Client: My target is a HalOD1 output domain-containing protein from Natrialbaceae, possibly just one domain of it. The site spans a helical stretch and a neighboring strand.

The target sequence is: MSENECNEDASTDLKSFLRQDRAGYDPKTESYYAQYDVENSETLVTTVVRSVAAITGKTPVELDPLYTTIDPDALKQVLDNSRSDSTKQGSVSITFDFASCEITISCDGTMRIEPPDDAPPHRK

The starting minibinder, 78 residues long, is: GNYYLNGVKYDKNGNPVDEEERERRKERKLKVKLILELYPEENGEYSEYFKKLMEKMLKESEKILKKYGYIVKIEKLN

Predicted starting complex, target first:
């Protein structure tokens, strides 16, 4: 019998999210950031859903499907189109709402997630 | 049958029963924002060539999203 004792601190899922390379929380923007694989667009949907679930303290089943908010093909086409011309001089990003979070996906492989007010508290 | 989640009533297909809530969710789901961020060159100035290139790319991205039915808001950051 295993005992689940996660509890008064950030959830185990949120801690796992924050341990990812080039992931964290930015107090200036009050938002989380992470990376997605620009070369494998199939992982983008999964990455967004799992990240939002971890940040909001919900399971993926509790979230609406991402496609009811934004068409994954539209998202992919915008990011692929923008990525072919990405330079050190600029980037294009797309922002949409999902699960009460504001999600910003950049063609450079970063994403930012601004959580809703009732999300678990951030910790250093 | 219908069910409740977080104080909102849903039909068996997972849609809110309240018509105002359904309309708010439709309107919200159709809105996206495109953000163009330009970075200065090492001398602190912006390249007009890359600015025009990025703006063209932004316009193509807007066209894609509108083809899918989205209401697109453009935001340009310096």
């Amino acid at each position: 019998m295993s005992e689940n004792e996660c509890n008064e601190d950030a959830s185990t899922d949120l801690k796992s999210f924050l341990r990812q390379d080039r992931a964290g929380y930015d107090p200036k923007t009050e938002s989380y950031y992470a990376q997605y694989d620009v070369e494998n667009s199939e992982t983008l949907v999964t990455t967004v859903v799992r990240s939002v679930a971890a940040i909001t303290g919900k399971t993926p089943v509790e979230l609406d499907p991402l496609y009811t908010t934004i068409d994954p093909d539209a998202l992919k086409q915008v990011l692929d189109n923008s990525r072919s011309d990405s330079t050190k001089q600029g980037s294009v990003s797309i922002t949409f709402d999902f699960a009460s979070c504001e999600i910003t996906i950049s063609c450079d492989g970063t994403m930012r997630i601004e959580p809703p007010d009732d999300a678990p508290p951030h910790r250093k | 049958g219908n069910y409740y989640l977080n104080g909102v009533k849903y039909d068996k297909n997972g849609n809110p029963v309240d018509e105002e809530e359904r309309e708010r969710r439709k309107e919200r789901k159709l809105k996206v924002k495109l953000i163009l961020e330009l970075y200065p060159e090492e001398n602190g100035e912006y390249s007009e060539y890359f600015k025009k290139l990025m703006e063209k790319m932004l316009k193509e991205s807007e066209k894609i999203l509108k083809k899918y039915g989205y209401i697109v808001k453009i935001e340009k950051l310096n």

How do they fit together?

Consultant: None of these binders has been made or assayed, so structures and outcomes alike are predictions. The binder's third strand pairs backbone to backbone with target Ser91, Ser93 and Thr95. Its second helix lies against target Ala74, Gln77, Val78 and Ser82.

Client: Briefly, what is the expected effect of the binder mutations Leu53→Met and Ile64→Tyr?

Consultant: They are expected to diminish binding greatly. In the second helix, Ile64 rests against target Gln77, Val78 and Asn81, whereas the bulkier tyrosine meets Ala74. Met53 only grazes target Asp85, and binder Ser61 loses its hydrogen bond to target Ser82. The helix may sit less snugly, and the starting design stays.

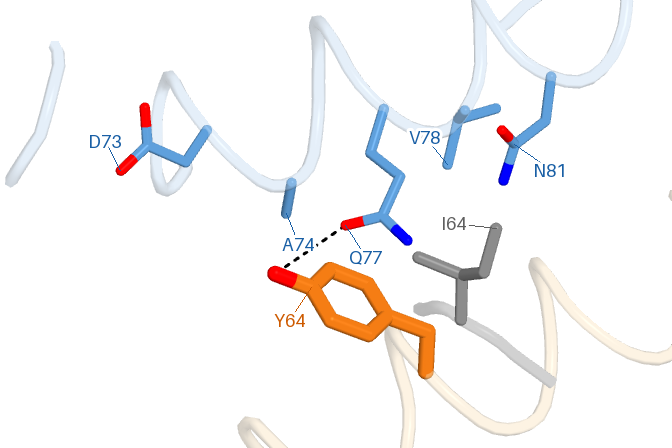
Ile64→Tyr, with the old side chain gray, the new one orange, and target residues including Ala74, Gln77, Val78 and Asn81 blue. Only one of the repeated predictions is pictured each time, with dashes for its possible hydrogen bonds; some don't hold up in repeat predictions, and the text doesn't count them.

Client: Is Lys33→Leu harmful or helpful?

Consultant: Very harmful here, according to the prediction. In the third strand, Lys33 lies against target Thr95 and pairs with its backbone. The variant has no reliable placement, so contacts cannot explain the loss.

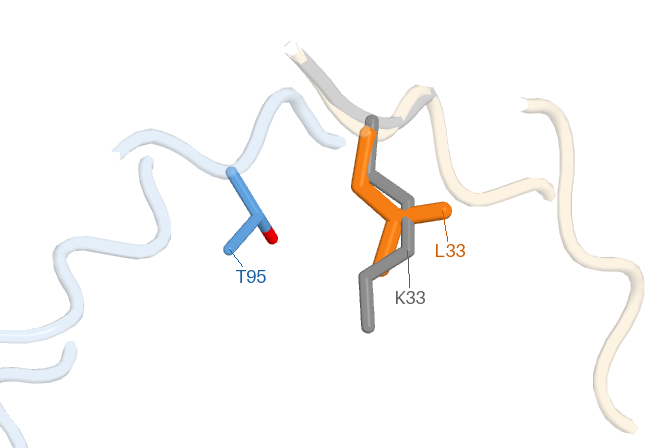
Lys33→Leu beside target Thr95.

Client: Do Leu30→Ile and Phe50→Arg reduce binding?

Consultant: No, they increase predicted binding, and both carry forward. Loop residue 30, previously without a steady partner, now meets target Thr69. In the second helix, Arg50 keeps phenylalanine's contact with target Gln89 but not Thr87. The added loop packing may help, though neither mutation is isolated.

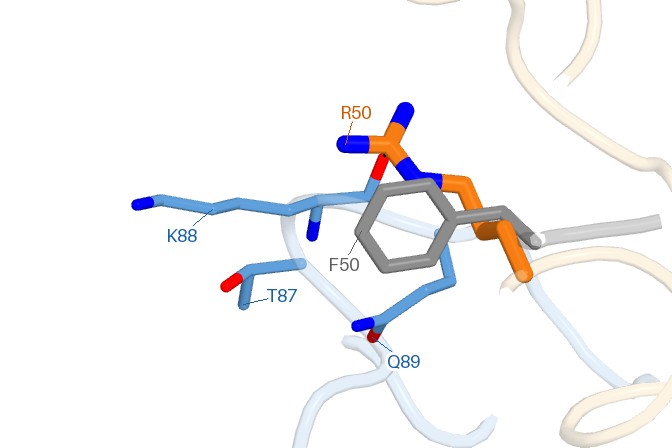
Phe50→Arg with target Thr87, Lys88 and Gln89.

Client: What should I expect from Leu34→Ile, Arg50→Lys and Tyr70→Glu?

Consultant: Much weaker predicted binding, with no dependable bound arrangement. Beforehand, strand residue Leu34 contacts target Ile94, Arg50 meets target Gln89, and loop residue Tyr70 covers target Ile70 while hydrogen bonding to nearby backbone. Glutamate may suit that hydrophobic spot beside target Asp71 poorly, but the blame could be shared.

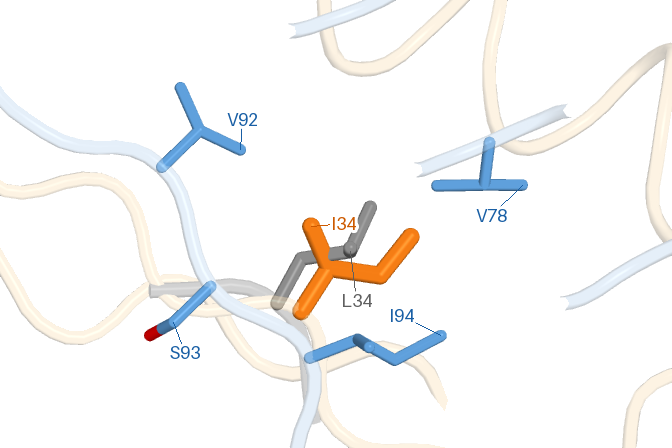
Leu34→Ile near target Val78, Val92 and Ile94.

Client: Are Leu38→Asp and Arg50→Met harmful or helpful?

Consultant: Very harmful, the model suggests. Strand residue Leu38 only brushes target Gln89 and Gly90, while Arg50 leans on that glutamine. The variant's placement is uncertain, leaving no contacts to compare, though aspartate generally favors strands less than leucine does.

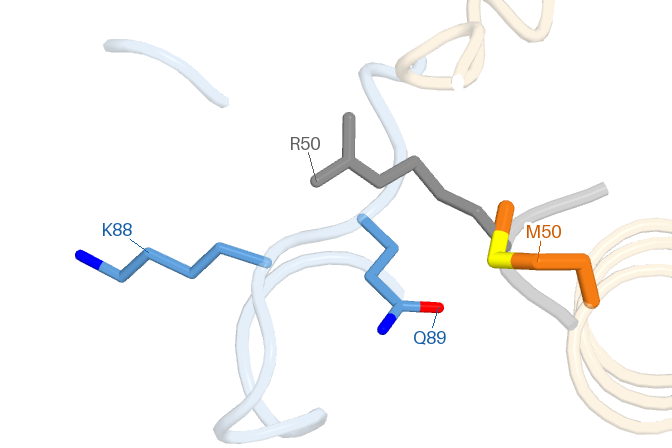
Arg50→Met beside target Lys88 and Gln89.

Client: Do Arg25→Tyr and Leu36→Gln reduce binding?

Consultant: No, predicted binding holds. In the first helix, Tyr25 settles against target Tyr67 and Thr68, where arginine only skims the former. Strand residue 36 stays marginal near target Ser91. The extra packing brings no clear benefit, and neither mutation is kept.

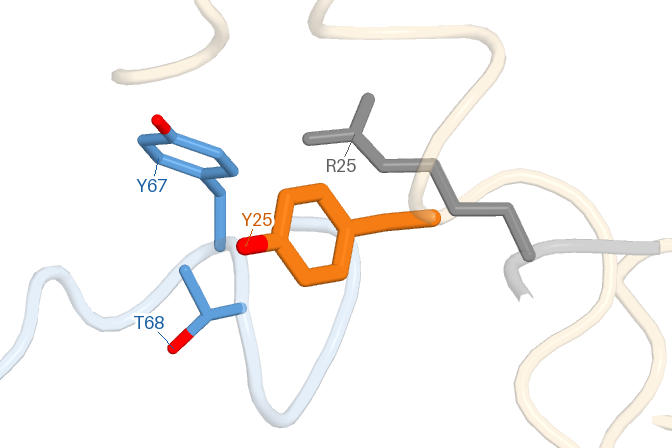
Arg25→Tyr with target Tyr67 and Thr68.

Client: What is the expected effect of Met57→Arg?

Consultant: It is expected to enhance binding, and it joins the best design so far. This second-helix position trades packing against target Ser82 for a hydrogen bond with target Asn81 that involves backbone. A long polar side chain plausibly suits this polar end of the target helix.

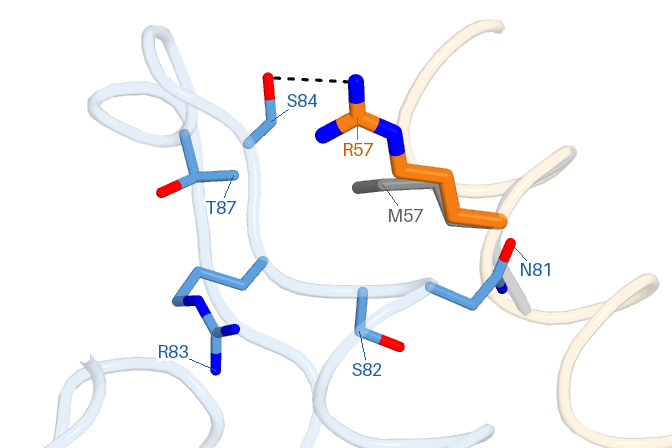
Met57→Arg near target Asn81, Ser82 and Ser84.

Client: Is Ile64→Met harmful or helpful?

Consultant: Neither, by the prediction, so isoleucine stays. The flexible methionine keeps the contact with target Gln77 and exchanges target Val78 for Ala74, apparently an even trade.

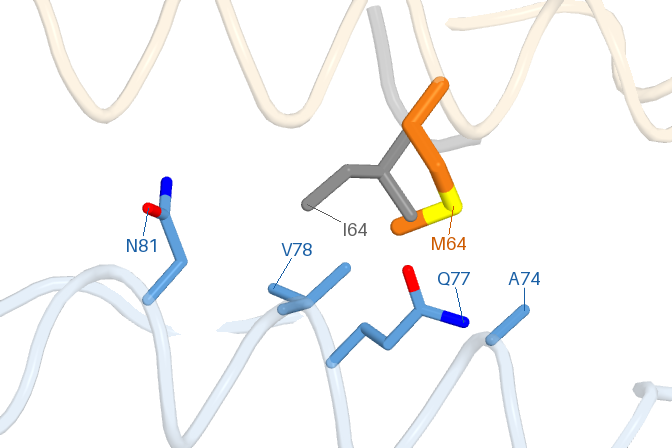
Ile64→Met among target Ala74, Gln77, Val78 and Asn81.

Client: Do Met54→Phe, Leu58→Phe and Ser61→Ala reduce binding?

Consultant: Yes, predicted binding falls sharply. All lie in the second helix. Residue 54 moves from target Gly90 and Ser91 to Gln89 and Gly90, and Phe58 presses more fully on target Val92. Ala61 still meets target Val78 but lacks serine's hydroxyl for bonding to target Asn81. Binder Leu34 also loses target Ile94, so the rings may be crowding the interface.

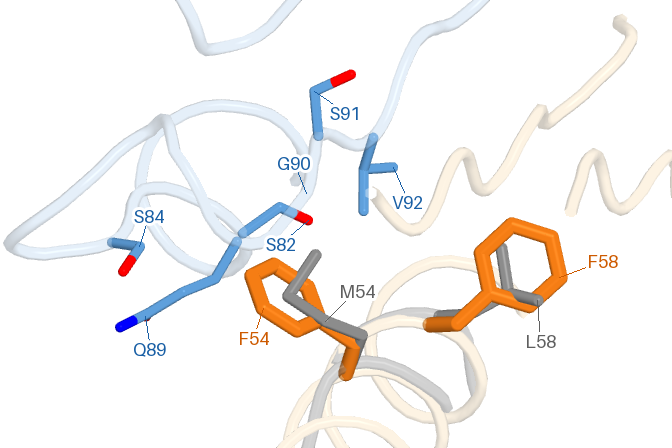
Met54→Phe and Leu58→Phe near target Gln89, Gly90, Ser91 and Val92.

Client: For my report, what should Asn13→Asp, Ile35→Lys and Met54→Glu do?

Consultant: They are expected to weaken binding greatly. Loop residue 13 has no steady partner either way, and residue 35 keeps its backbone bond to target Ser93. Glu54 gives up methionine's packing against target Gly90 and Ser91 for glancing contacts. A partly buried charge there is a plausible cost.

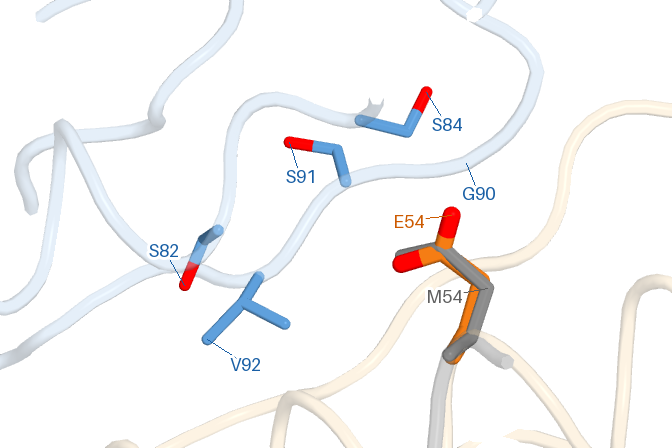
Met54→Glu with target Ser82, Ser84, Gly90, Ser91 and Val92.

Client: Do Lys33→Arg, Leu36→Ala and Arg50→Lys harm or help?

Consultant: They harm predicted binding. Arg33 retains target Thr95 and adds a salt bridge to target Glu102, residue 36 remains peripheral, and Lys50 still meets target Gln89. These contacts do not explain the decline.

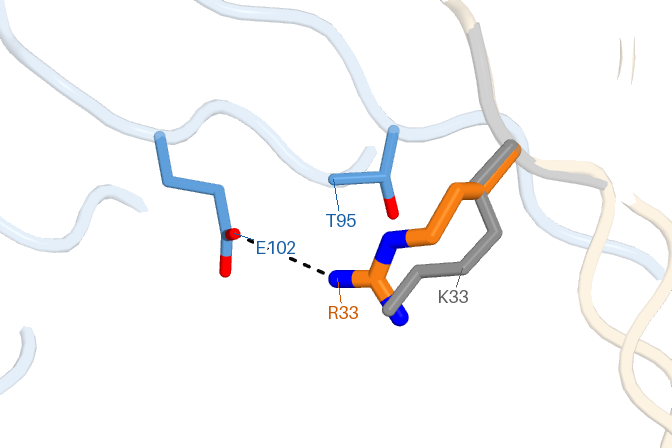
Lys33→Arg with target Thr95 and Glu102.

Client: Do Lys33→Leu, Arg50→Phe and Ile64→Met reduce binding?

Consultant: No, modelled binding increases, and all three enter the best design so far. Leu33 preserves the pairing and packing with target Thr95, Phe50 covers target Gly90 as well as Gln89, and Met64 again swaps target Val78 for Ala74. Binder Val32 gains target Ile94, and binder Glu41 hydrogen bonds to target Gln89. Alone in earlier backgrounds, Leu33 is very unfavorable and Met64 neutral, so context seems to matter.

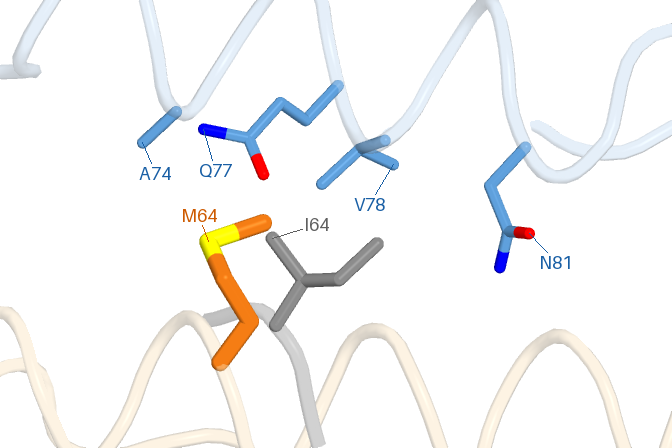
Ile64→Met beside target Ala74, Gln77 and Val78.

Client: What is the expected effect of Arg25→Asn, Ile35→His and Phe50→Tyr?

Consultant: They are expected to diminish binding. Arg25 now forms a salt bridge with target Asp71, which asparagine replaces with a hydrogen bond to the backbone of target Tyr67. His35 keeps the strand pairing, and Tyr50 adds bonds to the target backbone at Asp85 and Gly90. Such bonds may not repay the cost of shedding water, but the cause is unclear.

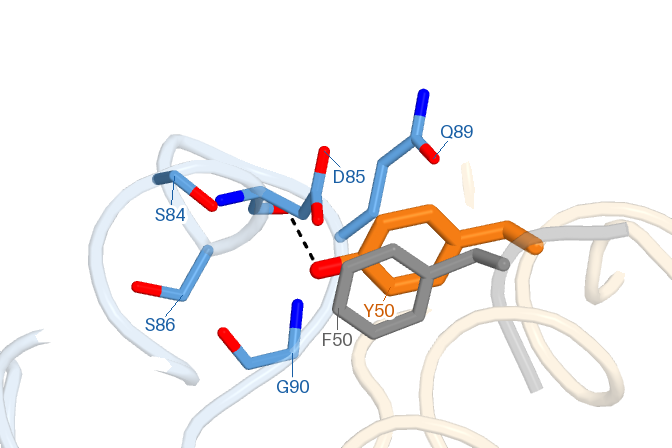
Phe50→Tyr with target Asp85, Gln89 and Gly90.

Client: Are Arg24→Tyr, Lys31→Ala and Phe50→Met harmful or helpful?

Consultant: Strongly harmful in the prediction, which finds no convincing complex. Beforehand, first-helix Arg24 rests on target Thr68, strand residue Lys31 skims target Thr95 and Phe96, and Phe50 covers target Gln89 and Gly90. Which change matters most is unresolved.

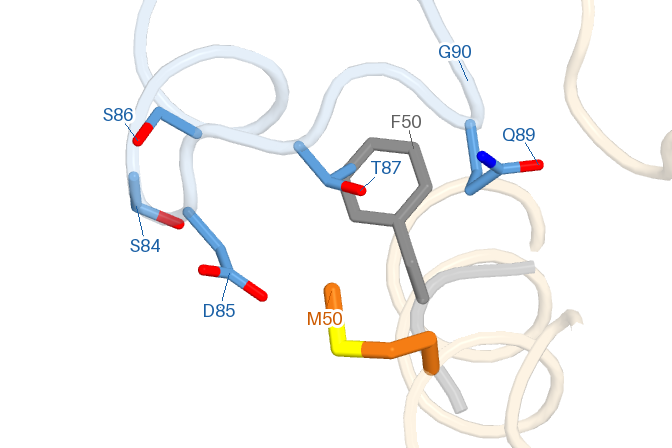
Phe50→Met near target Thr87, Gln89 and Gly90.

Client: Do Arg57→Met and Met64→Ile reduce binding?

Consultant: Yes, computed binding drops steeply. Met57 keeps a backbone hydrogen bond with target Asn81, but its packing moves to target Ser82 and Asp85. Ile64 returns from target Ala74 to Val78. Binder Glu60 loses its bond to target Asn81, and binder Arg25 its salt bridge. This fits a preference for Arg57, although both reversions could contribute.

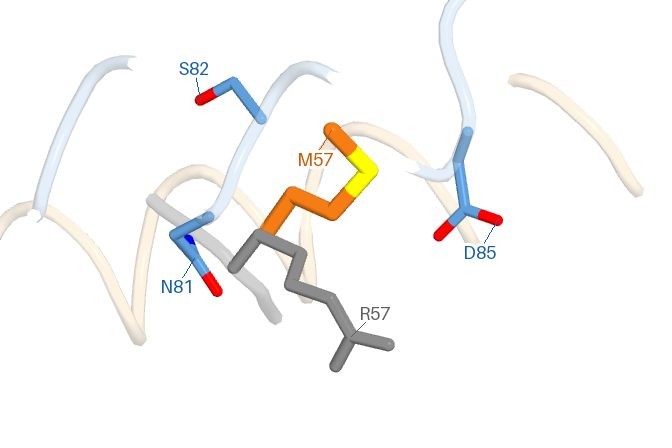
Arg57→Met beside target Asn81, Ser82 and Asp85.

Client: In short, what should Glu21→Phe, Ile30→Ala and Arg57→Tyr do?

Consultant: They are predicted to weaken binding greatly. First-helix residue 21 still meets target Tyr67, residue 30 stays marginal, and Tyr57 lies against target Asn81 and Ser82 without arginine's hydrogen bond. The binder shifts, and its Glu60 and Ser61 also lose their bonds to target Asn81, suggesting that this polar cluster matters.

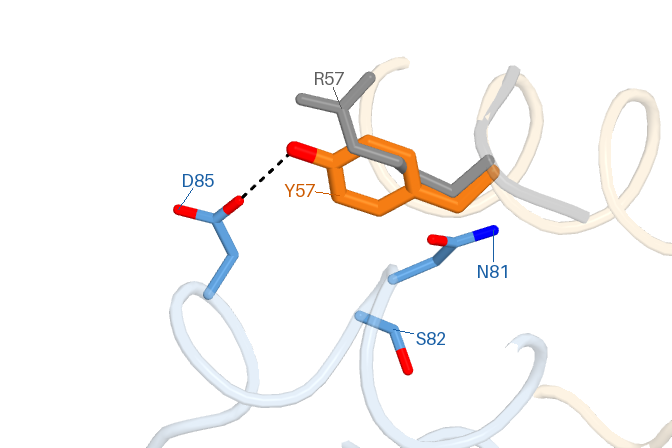
Arg57→Tyr with target Asn81, Ser82 and Asp85.

Client: Is Tyr70→Trp harmful or helpful?

Consultant: Very harmful, as modelled. Tryptophan touches target Asp71 and Ala74 as well as Ile70, but loses tyrosine's hydrogen bond to the backbone of target Asp71. Binder Arg25 loses its salt bridge too. The spot seems to favor a smaller ring bearing a hydroxyl.

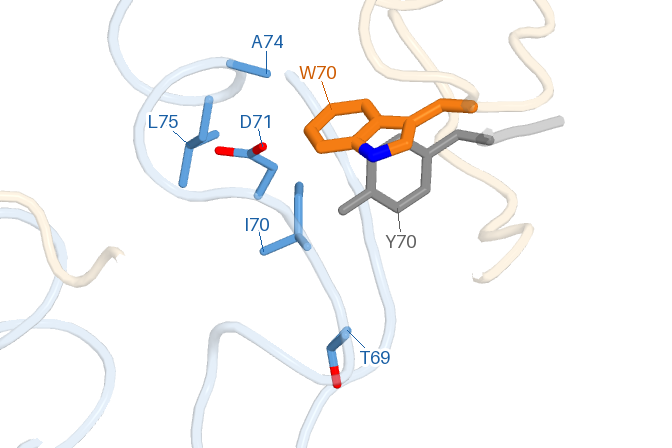
Tyr70→Trp among target Ile70, Asp71 and Ala74.

Client: Do Arg24→Tyr, Tyr39→Lys and Met64→Ile reduce binding?

Consultant: Yes, they reduce predicted binding. Residue 24 lets go of target Thr68, and Ile64 trades target Ala74 for Val78. In the loop, Lys39 holds target Gln89 but lacks the ring's broader coverage of target Lys88 and Gly90. The binder also shifts, making blame hard to assign.

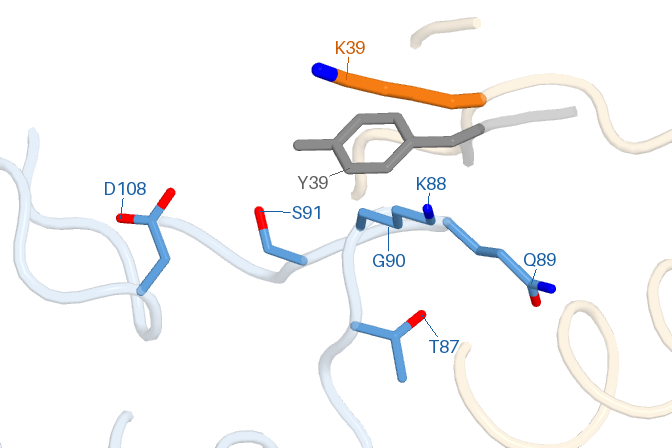
Tyr39→Lys beside target Lys88, Gln89 and Gly90.

Client: What is the expected effect of Glu60→Leu and Leu65→Gln?

Consultant: Binding is expected to fall greatly, with no trustworthy placement. In the second helix, Glu60 hydrogen bonds to target Asn81 and Leu65 sits against target Val78. Swapping their polar and hydrophobic characters probably mismatches both partners.

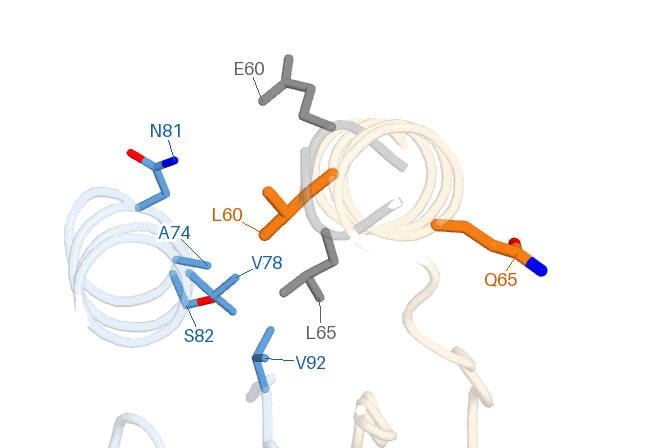
Glu60→Leu and Leu65→Gln near target Val78 and Asn81.

Client: Which design comes out best?

Consultant: The one carrying Leu30→Ile, Lys33→Leu, Met57→Arg and Ile64→Met, with Phe50 restored. It is predicted to bind far better than the start, with a confidently modelled interface.

Its sequence is: GNYYLNGVKYDKNGNPVDEEERERRKERKIKVLLILELYPEENGEYSEYFKKLMEKRLKESEKMLKKYGYIVKIEKLN

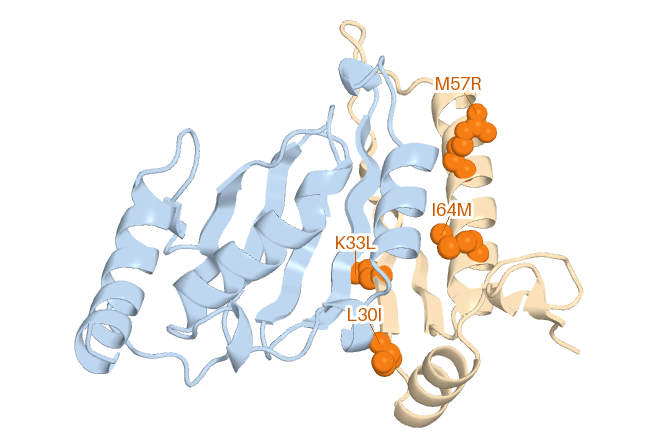
The whole final complex, with the target pale blue, the binder pale orange, and side chains that differ from the start as orange spheres.

Client: What does this target want from a binder?

Consultant: The predictions favor a strand whose residues 33, 35 and 37 pair with the backbone of target Thr95, Ser93 and Ser91, while hydrophobic binder Val32 and Leu34 cover target Ile94. Binder Tyr39 and Phe50 supply rings around target Gln89 and Gly90, although arginine also serves at 50 in an earlier background.

Along the binder's second helix, they favor polar Arg57, Glu60 and Ser61 around target Asn81, then hydrophobic Met64 and Leu65 against target Ala74 and Val78. Binder Tyr70 both packs and hydrogen bonds, near the salt bridge from binder Arg25 to target Asp71. Single mutations give the clearest support to binder Arg57 and Tyr70.

The predictions disfavor tryptophan at binder position 70. Less certainly, since these changes come in groups, they disfavor large rings at 54, 57, 58 or 64, acids at 38, 54 or 70, and glutamine at 65. Added contacts alone do not ensure better predicted binding, and each mutation needs judging in the design that will carry it.